The starting design was a 113-residue nanobody (VHH) that had no reliably modelled position on its target, a Knr4/Smi1-like domain-containing protein from Bacillota. All structures and outcomes here were computed, and none was checked by experiment. Residues are numbered sequentially along each chain, not by an antibody scheme.

Target sequence: MVIDMNNISWKRVKPLQNSIEEFEKEQGLTIPNVLKELIQLHNGGRPSPNIFSTLSGKEVEMKALLSYNKQDIENIYKVIGYFKEQFNGKLLPFATEPSGDYFCLNLNNLSIVYWEHETNEISEVAKYGDSAYASFGLRNDES

Starting nanobody: DVQLQASGGGSVQAGGSLRLSCVASQNISSFPGVGWYRQVPGSQRERVALIILGLPYYAGSVEGRFTISRDNAKNSIYLQMNNLKPEDSAVYYCRAFSGGDYWGQGTQVTVSS

This is the structural model for those sequences.
């Protein structure tokens, strides 16, 4: 068995039936390259392991990547409108959390942030370029 | 101001079913979140089932047994509870939130072995 080099096995992946470009056109948004490959390869997937550590040592749990297929239950089209309205298009949700919170990308700096549905507050999970960033399955740049 | 009225609780034997209802005094179809919580005396109120931005979320202890739903035309939120266990005994509260936080008065569920 070949082990994925980033140590994440993505289960229940839903092959794309709608293009990422279709989403971008409809929503007036550009999906960052750090996320596009993950969507193309693992759309709607559930990570194993599903518990991730931040640099501060806090553990966070990811349920599933949001699907770009309109007919899928956990699809980004259902949720994107709230984030566009509330955060002026600056936050892109990309994964669900089991209690109803969301993982998002800050579109200005590519940081991974966490939206808490109880408080409507945003907290930083990992900065672009930090060692914890790639552990979430997103590409991390090197100079 | 939104008022929520919870109902449908009662006493049932283990393995039984109940359906809880929560009716809102105003249209809440645009609210980002609705759900059900439960509380046993002396403990913090815990999440049971939510609909957040149209997606359902369940506590692990109830997944596969409980189903949350909503009927926007009736301004109502429902919790179907199947295969009830004694540890499901609690006061169940419905909730709706949209910047503000609105709670129902609670409805008692008692499950006997």
């Amino acid at each position: 068995m070949v082990i994925d080099m980033n140590n994440i096995s993505w289960k229940r992946v839903k092959p794309l039936q709608n293009s990422i470009e279709e989403f971008e056109k409809e929503q007036g948004l550009t999906i960052p390259n750090v996320l596009k490959e993950l969507i193309q390869l693992h759309n709607g997937g559930r990570p194993s392991p599903n518990i991730f550590s931040t640099l501060s040592g806090k553990e966070v749990e990811m349920k599933a990547l949001l699907s770009y297929n309109k007919q899928d239950i956990e699809n980004i089209y259902k949720v994107i409108g709230y984030f566009k309205e509330q955060f002026n298009g600056k936050l892109l949700p990309f994964a669900t959390e089991p209690s109803g919170d969301y993982f998002c990308l800050n579109l200005n700096n590519l940081s991974i942030v966490y939206w808490e549905h109880e408080t409507n507050e945003i907290s930083e999970v990992a900065k672009y370029g930090d060692s914890a960033y790639a552990s979430f399955g997103l590409r991390n740049d090197e100079s | 101001d939104v008022q929520l009225q919870a109902s449908g609780g009662g006493s049932v034997q283990a393995g039984g079913s109940l359906r809880l209802s929560c009716v809102a005094s105003q249209n809440i179809s645009s609210f980002p979140g609705v759900g059900w919580y439960r509380q046993v005396p002396g403990s913090q109120r815990e999440r049971v089932a939510l609909i957040i931005l149209g997606l359902p979320y369940y506590a692990g202890s109830v997944e596969g047994r409980f189903t949350i739903s909503r009927d926007n035309a009736k301004n109502s939120i429902y919790l179907q509870m199947n295969n009830l266990k004694p540890e499901d005994s609690a006061v169940y509260y419905c909730r709706a939130f949209s910047g503000g936080d609105y709670w129902g008065q609670g409805t008692q569920v008692t499950v006997s072995s």

Should I52V+L53N+Y57D be made, the prediction ran, recognition of the target would deteriorate. These mutations in the binder's CDR2 loop shortened one hydrophobic side chain, made another polar and replaced an aromatic ring with an acid. Neither version settled on the target, so contacts could not explain the loss.

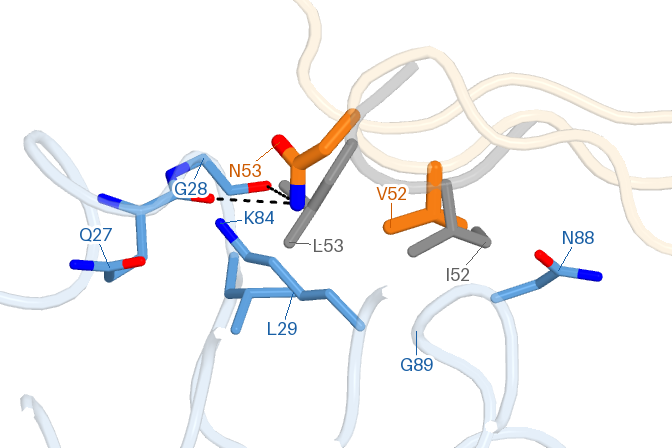
L53N and I52V near target Q27, L29 and K84, with the old binder laid onto the new pose (old side chains gray, new ones orange, target residues blue). Here and below, any dashes link polar atoms that lie close in one sampled model; the text follows the consensus of the predictions, so the two can differ.

When introduced into the starting binder, I52Q+L55M+R95K impaired predicted binding. CDR2 received an amide and a more flexible hydrophobic side chain, while CDR3 kept its positive charge. The placement remained uncertain, and no single mutation could be blamed.

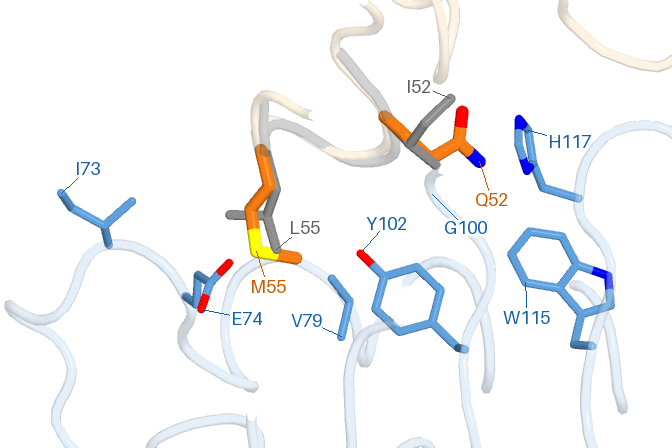
L55M and I52Q beside target V79, Y102 and W115.

The I52L variant's predicted affinity was lower than that of the running best, still the starting design. Leucine merely moves the branch point of isoleucine, and there was no dependable interface to show why that mattered.

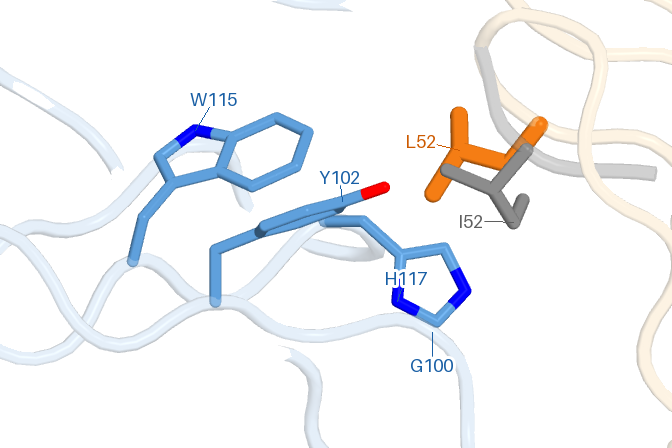
I52L with target G100, Y102, W115 and H117.

Here L55P lowered modelled binding. Proline restricts the backbone and offers less hydrophobic reach than leucine, but with the binder still unplaced, the cause stayed open.

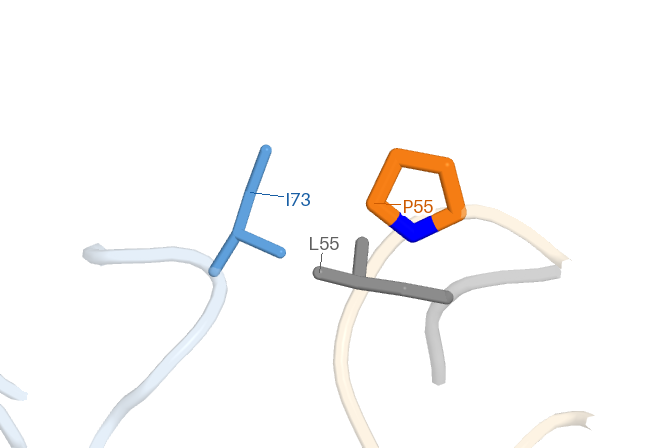
L55P near target I73, with the old binder laid onto the new pose.

The status of L53V was a large gain in predicted affinity, which made it the running best. The binder now took up a well-defined position, with V53 of CDR2 resting against target V79, Y82 and F83 on a helix and Y102 and W115 on strands. These residues formed a hydrophobic, mostly aromatic pocket. Valine is one carbon shorter than leucine, so it plausibly fitted where leucine had been too long.

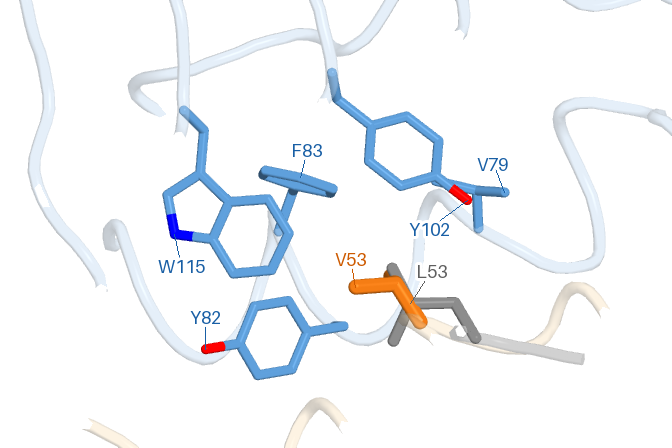
L53V among target V79, Y82, F83, Y102 and W115.

Computed against the running best, V53R was strongly negative for binding. The valine's pocket contacts gave way to an uncertain placement of the whole binder. Arginine is long and charged, probably a poor match on both counts for a tight nonpolar site.

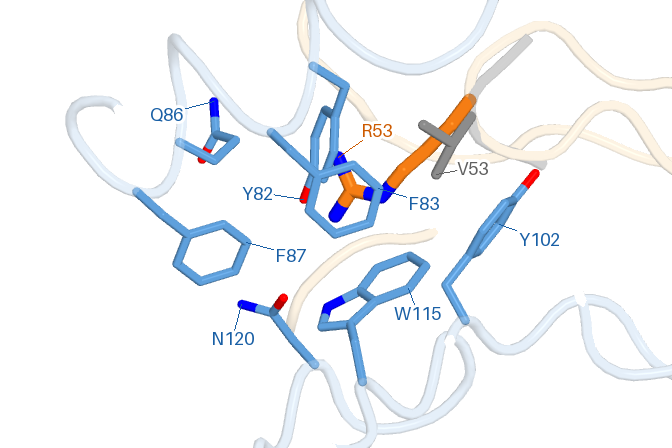
V53R near target Y82, F83, Y102 and W115, with the variant laid onto the earlier design's pose.

With S30G+I52T+F97I, recognition of the target was expected to improve, and all three mutations were carried forward. In CDR1, G30 grazed target Y82, whereas serine had made no lasting contact. T52 gave up the isoleucine's contact with target W115 but stayed against G100 and H117, kept the backbone hydrogen bond to Y102, and added a hydrogen bond to the backbone of G100. In CDR3, I97 touched target E118 as well as the H117 that phenylalanine had met.

Elsewhere, binder L50 came to rest on target H117, and binder Y57 lost its hydrogen bond to target Y102. Threonine's hydroxyl suits a spot beside exposed backbone, but the gain belonged to the set as a whole.

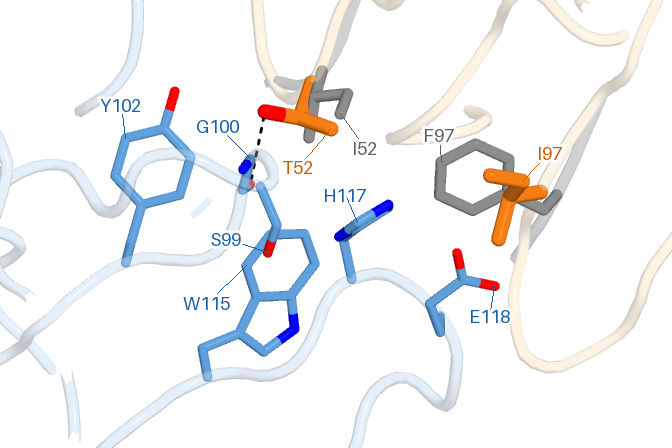
I52T and F97I with target G100, Y102, H117 and E118.

When introduced into this binder, P32T+L55V+Y57K severely impaired predicted binding. Binder P32 had lain against target Y82 and W115, L55 against E74, K78, V79 and Y102, and Y57 against G100. Afterwards the binder had no trustworthy placement. Removing several packing surfaces at once may have been too much, though their separate costs were unknown.

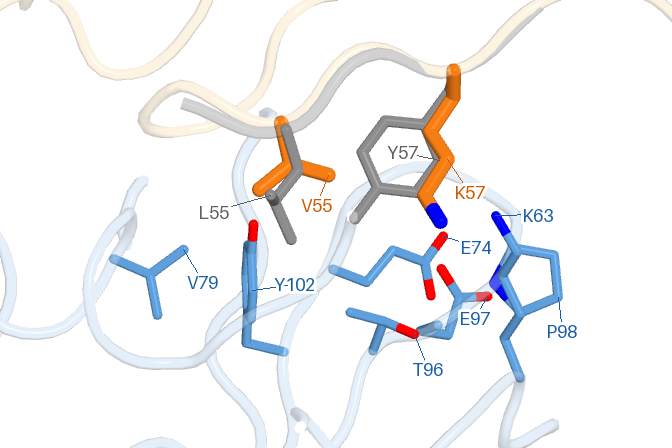
L55V and Y57K near target E74, V79 and Y102, with the variant laid onto the earlier design's pose.

The V53W variant's modelled affinity was far below that of the running best. Where valine had sat among the target's aromatic rings, tryptophan left the binder without a settled position. Since tryptophan is itself largely hydrophobic, its bulk was the likely problem.

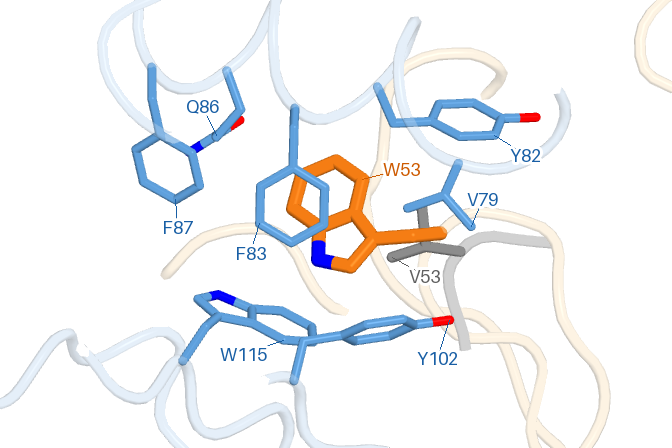
V53W beside target Y82, F83, Y102 and W115.

Here V53A raised predicted binding sharply and became the running best. Alanine kept contact with target Y82, F83 and Y102 but no longer reached V79 or W115. Meanwhile, binder P32 moved from target Y82 to H117 and N120, and binder Y57 regained its hydrogen bond to target Y102. The smaller side chain seemingly let the surrounding loops seat better, so a residue that touched less could still serve the whole interface.

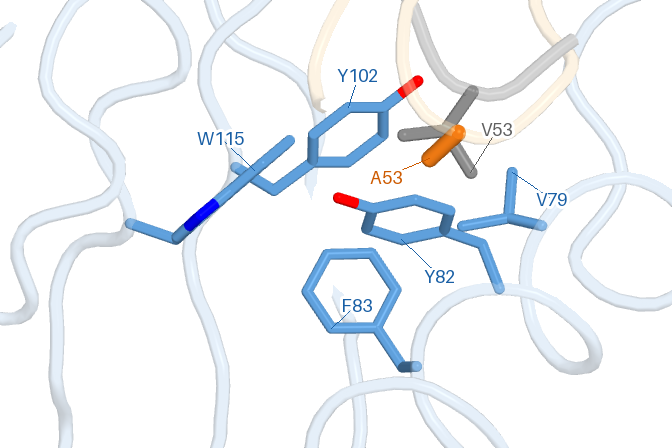
V53A with target V79, Y82, F83, Y102 and W115.

For A53P, predicted affinity was diminished versus the running best. Proline kept the alanine's contacts and added target V79. However, binder P32 slipped back from target H117 and N120 to Y82, and binder T52 stopped packing against target G100. The ring's extra bulk or stiffness probably undid some of the seating that alanine had allowed.

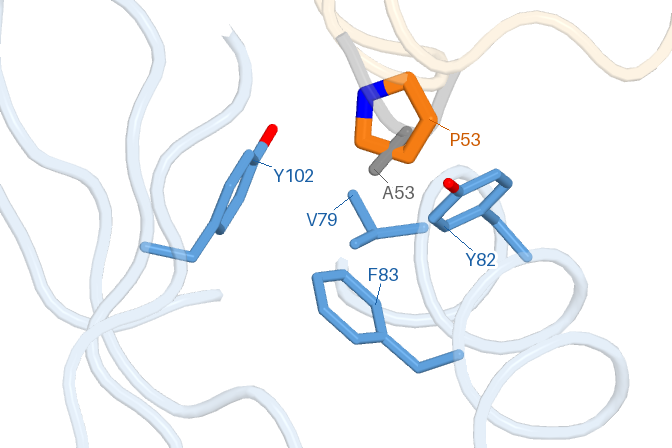
A53P against target V79, Y82, F83 and Y102.

Computed against the running best, L55T was heavily negative for binding. Leucine had spanned target E74, K78, V79 and Y102, and with threonine the binder lost its defined position. Even charged residues such as glutamate and lysine have nonpolar stems, and a short, polar side chain presumably covered this surface poorly.

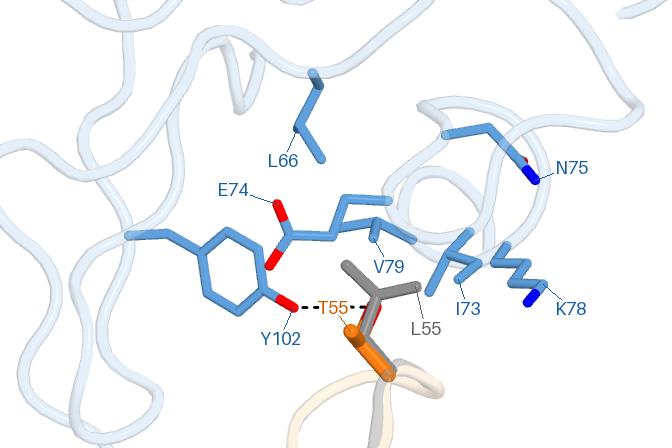
L55T near target E74, K78, V79 and Y102.

Were R95Q made, recognition of the target was predicted to deteriorate. R95 in CDR3 had formed a salt bridge with E118 on a target loop, whereas neutral glutamine found no stable partner. The binder's framework residue R47 took over the bridge but stopped packing against target S99, an exchange that apparently fell short of full compensation.

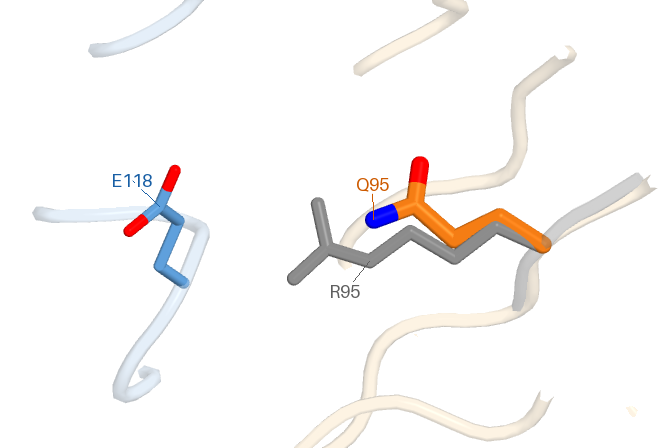
R95Q and target E118.

When introduced together, G30Y+A53I+R95Q greatly impaired modelled binding. In the running best, the backbone of G30 was hydrogen-bonded to target Y82, which tyrosine only brushed. I53 added target V79 and W115 to its pocket contacts, and Q95 again lacked the bridge to E118. Binder P32 retreated from target H117 and N120 to Y82, and binder Y57 lost its bond to target Y102. R95Q alone had cost less, suggesting that added bulk at binder position 30, 53 or both contributed.

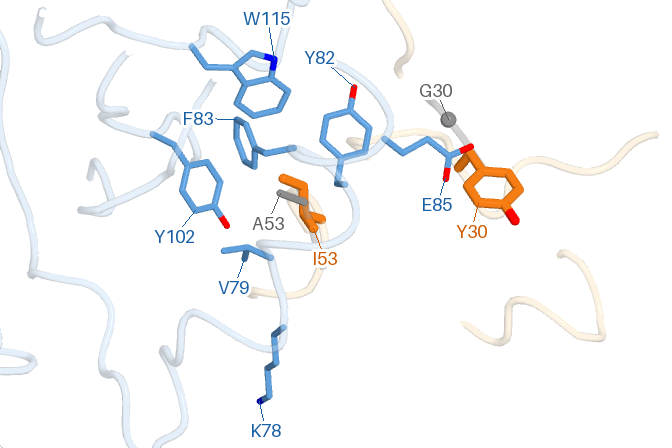
A53I and G30Y with target V79, Y82, F83 and W115.

The R95Y variant's computed affinity was much lower than that of the running best. The salt bridge to target E118 vanished, tyrosine made no persistent contact, and binder I97 came away from target H117. Unlike with glutamine, no replacement bridge appeared, which may explain the steeper loss.

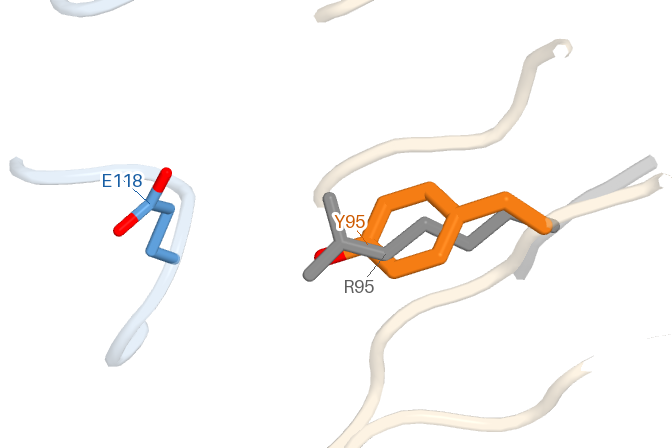
R95Y and target E118.

Here T52Y+A53F+Y57W lowered predicted binding drastically. Binder T52 and Y57 had supplied hydrogen bonds and packing around target G100 and Y102, with A53 tucked into the pocket. Once all were enlarged, the binder could not be placed with confidence. Crowding was a reasonable inference, though it could not be pinned on one position.

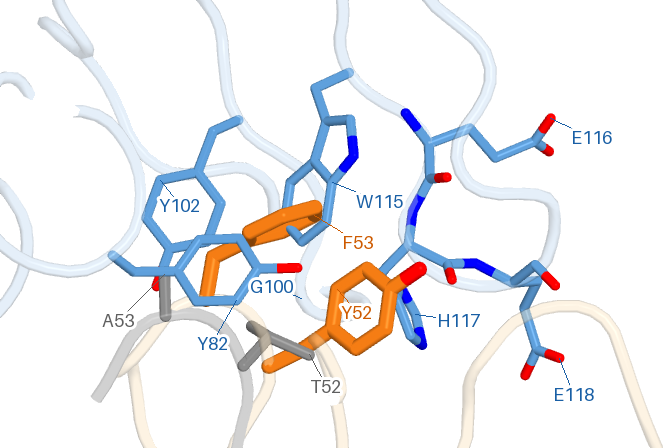
A53F and T52Y near target Y82, G100, Y102 and H117, with the variant laid onto the earlier design's pose.

The status of G99Y was a fall in predicted affinity from the running best. G99 in the binder's CDR3 had only skimmed target E118, and tyrosine made no regular contact. So small a change in contacts explained little, although the loop may have relied on glycine's flexibility.

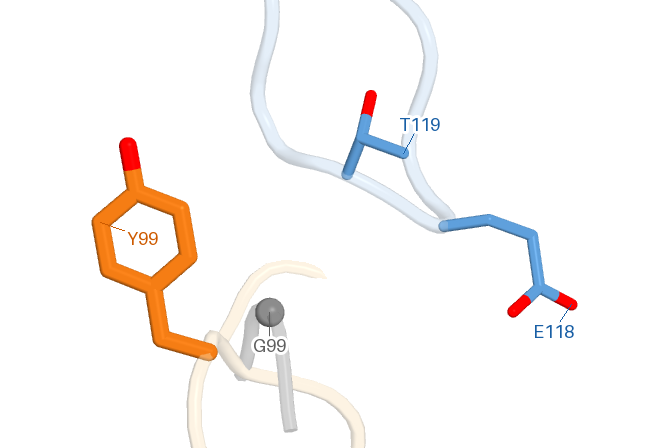
G99Y near target E118 and T119.

Computed against the running best, L50S was strongly negative for binding. L50 in CDR2 had leaned on target H117, while serine made only glancing contact with S99. Binder R47 lost both its packing and its hydrogen bond at target S99, and binder P32 left target N120, although binder Y57 now reached S99. The leucine's nonpolar bulk probably supported this whole edge of the interface.

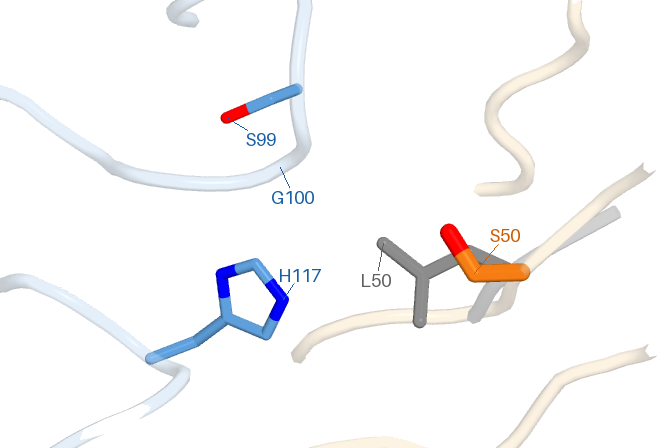
L50S with target S99, G100 and H117.

The best design overall was the one reached with V53A, carrying S30G+I52T+L53A+F97I relative to the start. It had a confidently modelled interface and far better predicted binding than the starting nanobody.

Final sequence: DVQLQASGGGSVQAGGSLRLSCVASQNISGFPGVGWYRQVPGSQRERVALITAGLPYYAGSVEGRFTISRDNAKNSIYLQMNNLKPEDSAVYYCRAISGGDYWGQGTQVTVSS

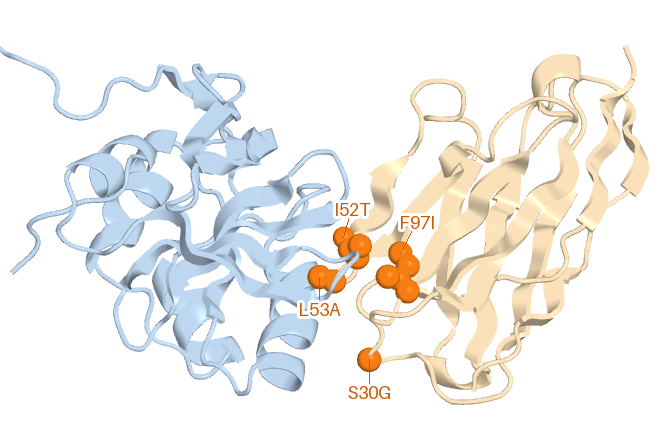
The whole final complex, with the target pale blue, the binder pale orange and the side chains that differ from the start as orange spheres.

The predictions favored, above all, a small nonpolar side chain at binder position 53, facing target Y82, F83 and Y102. Alanine did best, while valine and proline also gave defined complexes. Around it they favored leucine at 55 across target E74, K78, V79 and Y102, leucine at 50 against H117, and arginine at 95 to pair with E118. Binder D101 also lay near target E118, a possible charge repulsion that no design tested.

The best model also used binder G30 at target Y82, P32 against W115, H117 and N120, T52 and Y57 for hydrogen bonds around G100 and Y102, I97 against H117 and E118, and R47 at S99. None of these residues was tested alone, so their individual worth was less certain. The predictions argued against bulk or charge at binder position 53, short polar replacements at 50 or 55, loss of the positive charge at 95, and tyrosine in place of glycine at 99.